# An antibody Fv against the Xenorhabdus Fic protein

The surface our binder covers is made of two helical stretches and the loop that follows the second. It belongs to the cell division protein Fic from Xenorhabdus, and the binder is an antibody Fv.

Here is the target sequence: MSVEMSVQMSEENSQPLNATSQKILSLIANQPSITISQLADDLSVNPRTIERNIKVLQENGLLIQVGAKKGGYWRIR

Here is the starting design: VH: QVQLVQSGAEVKKPGASVKVSCKAFGYTFTDGNMHWVRQAPGQGLEWVGWIRPDSGKTRYAQKFQGRVTMTRDTSISTAYMELSRLRSDDTAVYYCARAPDPDNPGTYSWGQGTMVTVSS VL: DIQMTQSPSSVSASVGDRVTIACQASQYIDNFLNWYQQRPGKAPQLLIYAASKLHSGVPSRFSGSGSGTDFTLTINSLQPEDFATYYCQQDLIVPWTFGGGTKLEIK

All the structures and binding outcomes here are computational estimates, and none has been measured. Numbering is sequential along each chain and follows no antibody scheme. Binder residues are marked heavy or light, and all others are the target's. Each step is compared with the parent sequence, meaning the best design so far.

## The CDR3 loops and heavy CDR2

Which way does the predicted affinity move with heavy D101G? Downward. Heavy Asp101, in CDR3, only grazes target Ala19, yet with glycine there the binder has no reliable placement. So small a contact hardly explains the loss. Glycine frees the backbone, so perhaps the aspartate helps hold the loop in shape.

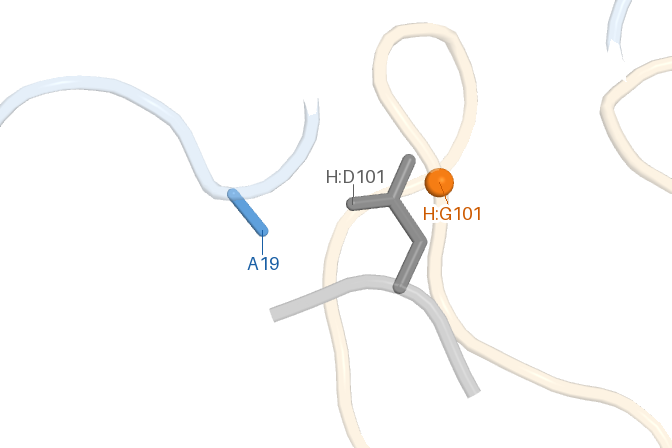
Heavy D101G beside target Ala19, with the old side chain in gray, the new one in orange and the target's residues in blue. Only one of the repeated predictions is pictured each time, with dashes for its possible hydrogen bonds; the text goes by what most predictions agree on, which may be fewer bonds.

Would heavy K57S/light L92S make the binder better? Probably not; it is predicted to be far worse. Heavy Lys57 in CDR2 forms a salt bridge with target Asp41, while light Leu92 in CDR3 rests against target Lys23 and Leu27. With both serines, the model cannot settle on a complex. Serine supplies neither the charge nor the nonpolar bulk, but we cannot divide the blame between two simultaneous substitutions.

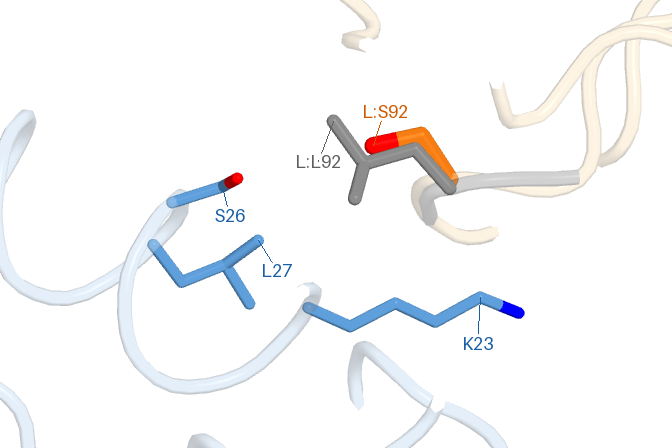
Light L92S, overlaid on the parent's pose, with target Lys23, Ser26 and Leu27.

Does light V94T cost us anything in binding? No, it gains predicted binding, and this variant becomes the parent sequence. Light Val94 in CDR3 lies against target Asp42, and their backbones share a hydrogen bond. Threonine keeps that bond and adds one to the backbone of target Asp41, while heavy Arg59 gains a salt bridge to the same aspartate. Threonine is roughly valine with a hydroxyl in place of one methyl, so it plausibly preserves the fit while suiting these polar surroundings better.

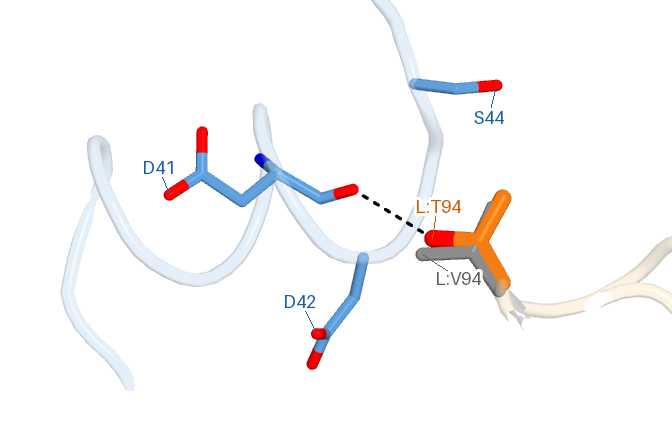
Light V94T with target Asp41, Asp42 and Ser44.

## The light-chain side of the interface

Can you say whether light D30N raises binding? It doesn't; computed binding is about flat, and the parent sequence stays. Light Asp30 in CDR1 hydrogen-bonds to target Ser26, whereas the asparagine only brushes Gln22 and Ser26. In this setting, neither the negative charge nor that bond seems to count for much.

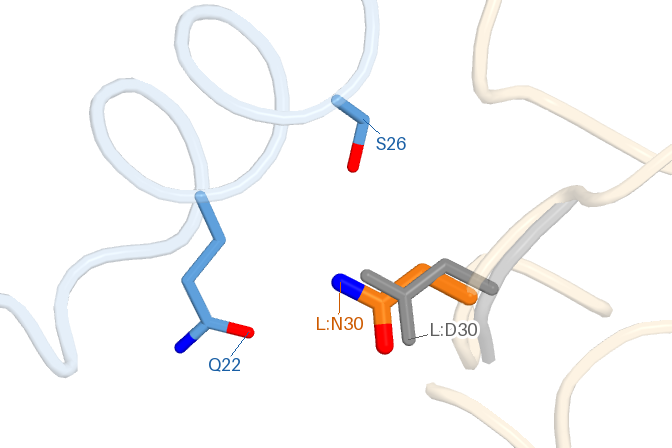
Light D30N with target Gln22 and Ser26.

Is the light N31T variant predicted to improve on the parent sequence? No, the two are roughly equal, so we leave it behind. Light Asn31 in CDR1 just reaches target Gln22, and threonine makes no lasting contact. The salt bridge from heavy Arg59 to target Asp41 also drops out, which shows that a modelled contact can vanish with little overall effect.

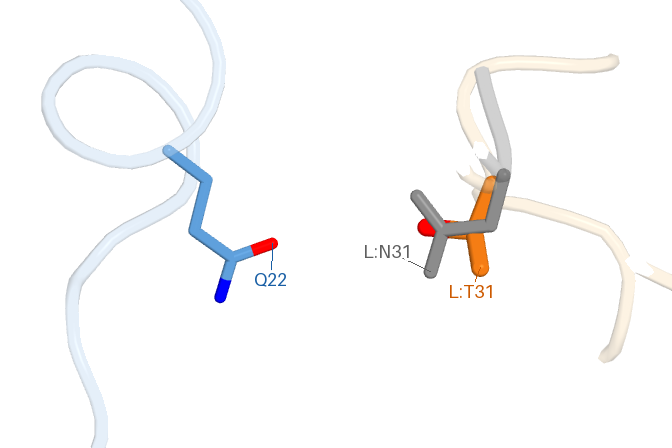
Light N31T with target Gln22.

Does the light T94L variant bind less well than the parent sequence? Yes, far less well in the prediction. Light Thr94 hydrogen-bonds to the backbone of target Asp41 and Asp42, and with leucine no dependable binding pose emerges. Leucine lacks the hydroxyl, but so did the tolerated valine. The likelier problem is a longer, differently branched side chain where the two backbones must come close.

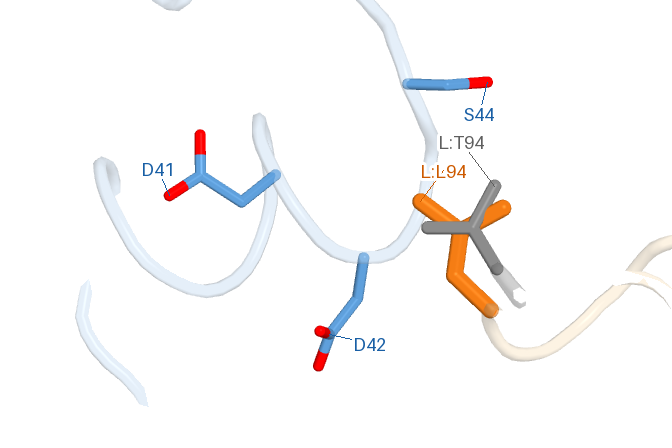
Light T94L, overlaid on the parent's pose, with target Asp41, Asp42 and Ser44.

In which direction does the modelled affinity move with light L92W? Sharply downward. Light Leu92 nestles against target Lys23 and Leu27, but the tryptophan variant cannot be placed with confidence. Both side chains are hydrophobic, so we can infer that shape matters: a broad, rigid indole may not fit where leucine does.

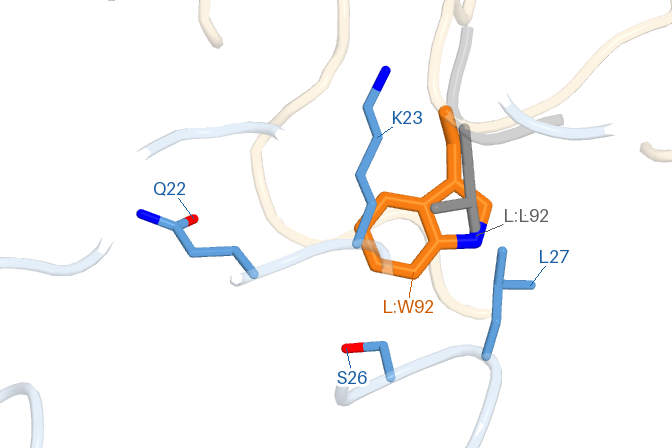
Light L92W with target Gln22, Lys23, Ser26 and Leu27.

Would light D30N/I93T make the binder better? Probably, yes; the predicted gain is large, and both substitutions enter the parent sequence. Light Asn30 this time keeps the hydrogen bond to target Ser26. In CDR3, light Ile93 touches target Leu27 and Asp42, while the smaller threonine touches only Leu27. The backbone of light Tyr28 gains a hydrogen bond to target Asn30, and heavy Asn33 gains one to Ser44. Heavy Arg52 settles against target Val45, giving up its salt bridge to Asp41 and its bond to the Ala40 backbone.

Since light D30N alone changed little, the gain points to light I93T or to the pair acting together. A smaller, more polar residue near the target's aspartates may let the whole interface seat differently.

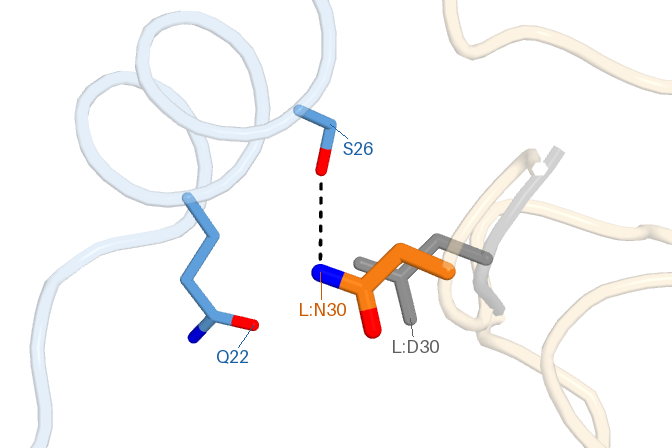
Light D30N with target Gln22 and Ser26.

## The heavy-chain side of the interface

Does heavy N104K cost us any binding? Yes, predicted binding falls. Neither asparagine nor lysine holds a contact from this CDR3 position, so the effect appears indirect. Heavy Asn33 loses its hydrogen bonds to target Ser44, heavy Arg52 trades its packing against Val45 for its earlier links to Ala40 and Asp41, and heavy Pro102 picks up Val45. Part of the previous step's rearrangement is undone, which may explain the loss.

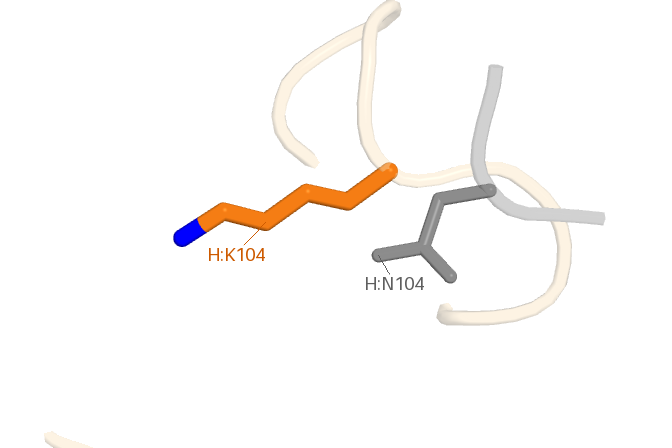
Heavy N104K, with no target residue close enough to draw.

Would you say that heavy R52S raises binding? It doesn't; the prediction is about level, and we keep the arginine. Heavy Arg52 in CDR2 lies along target Val45 and Asn46 and bonds to the Val45 backbone, whereas serine has no persistent contact. Light Thr93 gains a bond to the target Asp42 backbone, but light CDR1 loses its bonds to target Ser26 and Asn30, and heavy Asn33 stops packing against Ser44. For all its contacts, the arginine looks replaceable.

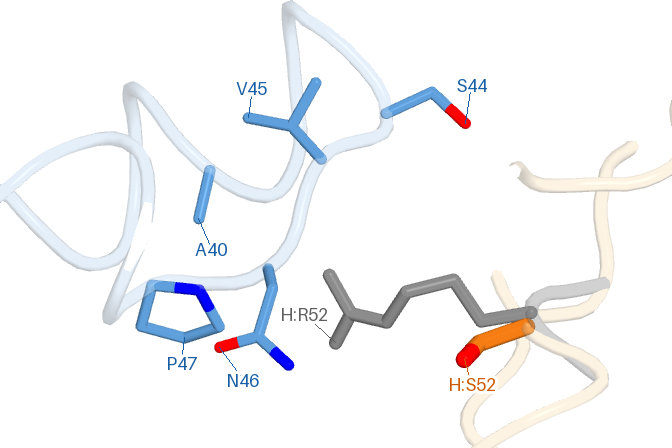
Heavy R52S with target Ala40, Ser44, Val45, Asn46 and Pro47.

Should we expect heavy R59D to improve on the parent sequence? No, it is a large predicted setback. Heavy Arg59 in CDR2 forms a salt bridge with target Asp41, and the aspartate variant finds no convincing pose. That bridge disappeared harmlessly with light N31T, so its loss is probably not the whole story. A negative charge facing target Asp41 and Asp42 is likely to be repelled.

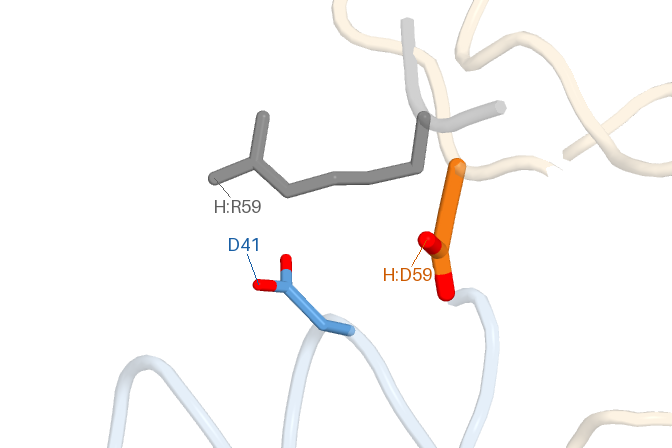
Heavy R59D with target Asp41.

Does the heavy D103S variant bind less well than the parent sequence? Yes, it is computed to bind much less well. Heavy Asp103 in CDR3 sits against target Asn18 and Ala19 and hydrogen-bonds to the Ala19 backbone. Serine sustains none of this. Heavy Pro102 also lets go of Ala19, and heavy Arg52 of Asn46, although light Tyr28 newly touches target Glu4. Ala19 lies at the start of a helix, where exposed backbone amides welcome a carboxylate, and a short, neutral serine is probably a poor substitute.

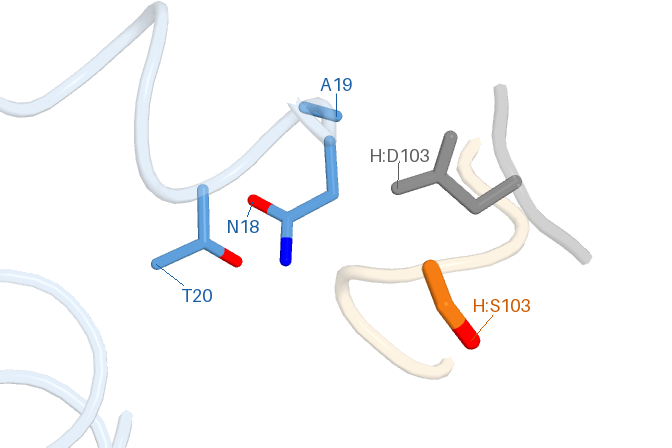
Heavy D103S with target Asn18, Ala19 and Thr20.

## The light loops against the target's helices

Which way does the predicted affinity move with light T94L, now that the parent sequence carries light D30N/I93T? Steeply downward again. Light Thr94 here bonds to the backbone of target Asp41 and Asp42, and leucine once more leaves the pose uncertain. The changed neighbor apparently makes no extra room.

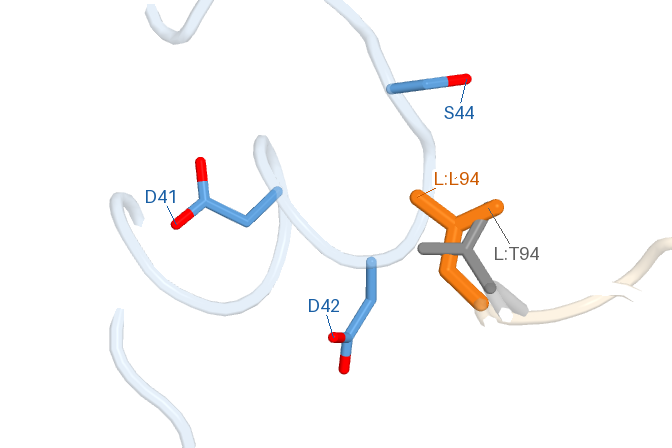
Light T94L, overlaid on the parent's pose, with target Asp41, Asp42 and Ser44.

Would light F32Y give us a better binder? Probably not; it looks far worse in the model. Light Phe32 in CDR1 lays its ring against target Ala19, Gln22 and Lys23, and with tyrosine there is no trustworthy complex. The only addition is a hydroxyl, which suggests that the ring's tip has either no spare space or no partner for a polar group.

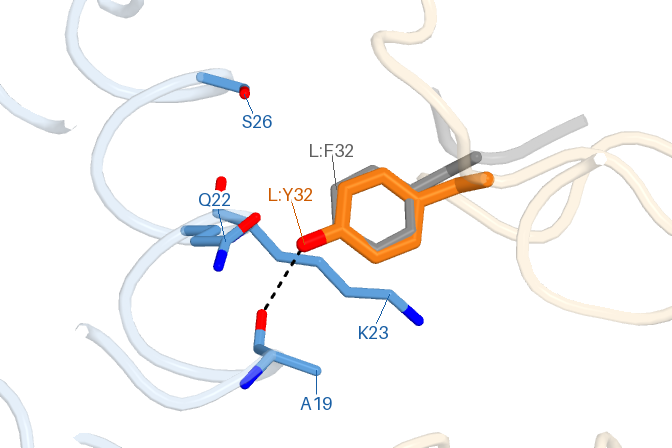
Light F32Y with target Ala19, Gln22, Lys23 and Ser26.

Do we give up any binding with light L92D? Yes, a great deal of predicted binding is lost. Light Leu92 now fits against target Lys23, Ser26 and Leu27, while the aspartate variant has no well-defined placement. You might expect aspartate to pair with the lysine, but much of a lysine is hydrocarbon, and together with Leu27 it seems to call for a nonpolar partner.

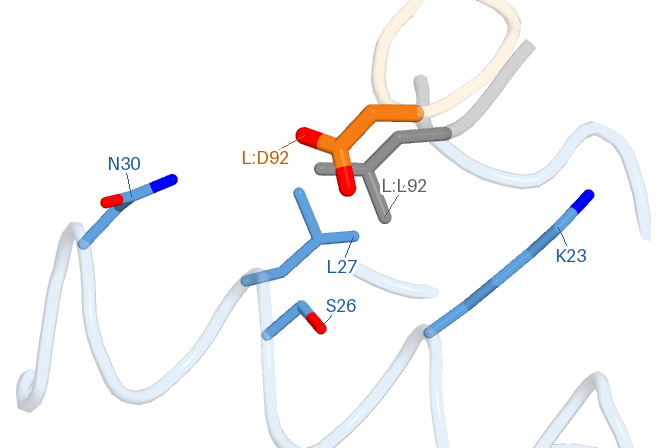
Light L92D, overlaid on the parent's pose, with target Lys23, Ser26, Leu27 and Asn30.

## Around the target's Ser44 loop

Can you tell whether heavy H35Y raises binding? It doesn't; it lowers the computed binding. Heavy His35 in CDR1 hydrogen-bonds to target Ser44. Tyrosine keeps no regular contact, and heavy Trp50 also loses a bond to the backbone of target Asp41. Tyrosine can form hydrogen bonds too, but its greater length probably misplaces the polar group and disturbs its neighbors.

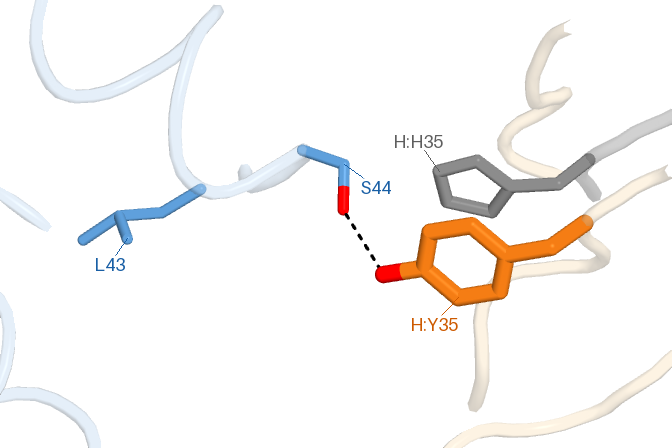
Heavy H35Y with target Leu43 and Ser44.

Is the light P95R variant predicted to be an improvement? Yes, and it becomes the parent sequence. Neither proline nor arginine makes a stable target contact from this CDR3 position. Next door, however, light Thr93 now presses against target Asp42, and light Thr94 against Leu43 and Ser44. Heavy Asn33 loses its packing against Ser44 and its bond to that residue's backbone, and heavy Trp50 loses its bond to the Asp41 backbone. Removing proline's constraint may let the loop settle closer, though the contacts alone do not establish the cause.

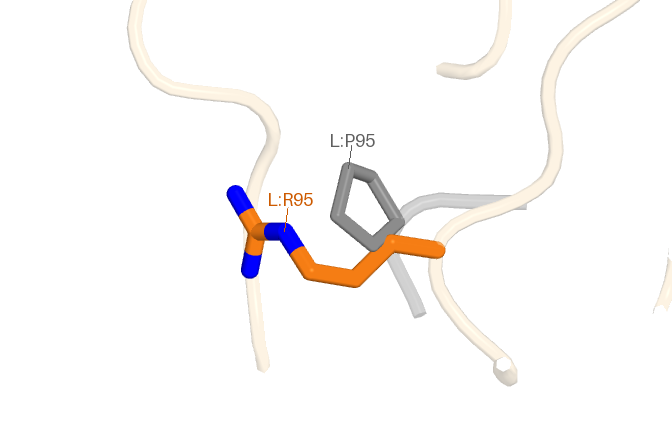
Light P95R, with no target residue close enough to draw.

Does the heavy R52Y variant bind less well than this parent sequence? Yes, by a wide predicted margin. Heavy Arg52 by now simply leans on target Val45, and tyrosine holds no contact. Serine lost the contacts at little cost in an earlier parent, so the bulky, rigid ring is the more plausible trouble.

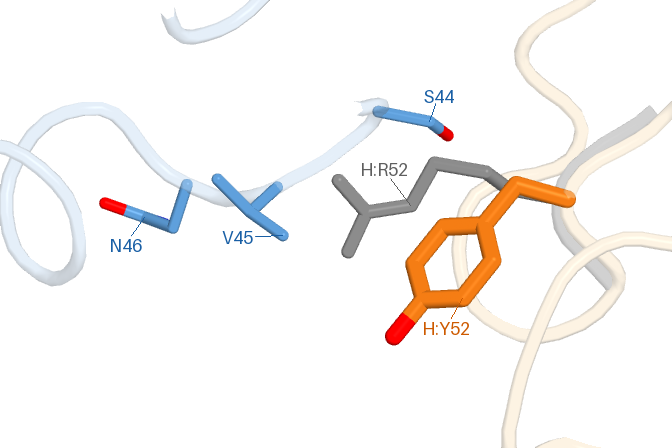
Heavy R52Y with target Ser44, Val45 and Asn46.

## The whole interface

The best design carries light D30N/I93T/V94T/P95R with an unchanged heavy chain. It is predicted to bind far better than the starting design, and its interface is modelled with confidence.

Here is its sequence: VH: QVQLVQSGAEVKKPGASVKVSCKAFGYTFTDGNMHWVRQAPGQGLEWVGWIRPDSGKTRYAQKFQGRVTMTRDTSISTAYMELSRLRSDDTAVYYCARAPDPDNPGTYSWGQGTMVTVSS VL: DIQMTQSPSSVSASVGDRVTIACQASQYINNFLNWYQQRPGKAPQLLIYAASKLHSGVPSRFSGSGSGTDFTLTINSLQPEDFATYYCQQDLTTRWTFGGGTKLEIK

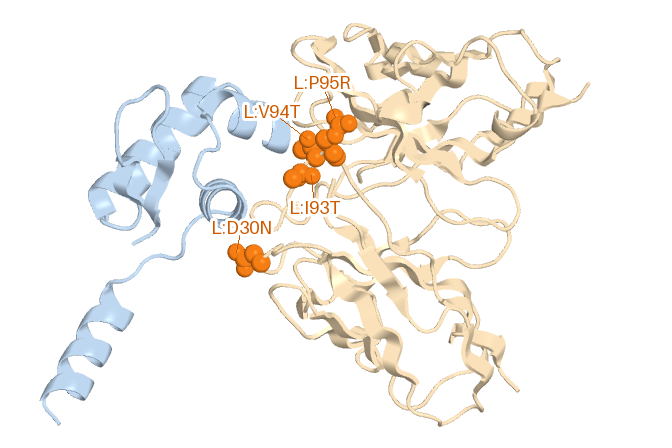
The final complex, with the target in pale blue, the binder in pale orange and the side chains that differ from the start as orange spheres.

What, then, does this target want from a binder? Along its first contacted helix, the predictions favor closely fitted nonpolar side chains: light Phe32 against target Gln22 and Lys23, and light Leu92 against Lys23, Ser26 and Leu27. At the start of that helix they favor the carboxylate of heavy Asp103.

From target Asp41 to Ser44, they favor a positive charge at heavy 59, a compact threonine at light 94, histidine over tyrosine at heavy 35, and arginine over proline at light 95, where the benefit seems indirect. Light Thr93 is favored in company with light Asn30.

The predictions tolerate threonine at light 31 and serine at heavy 52. They argue against extra bulk at light 32, 92 and 94, tyrosine at heavy 52, and negative charge at light 92 or heavy 59. They also disfavor glycine at heavy 101 and lysine at heavy 104, positions that make little or no contact with the target but may shape the loop that does.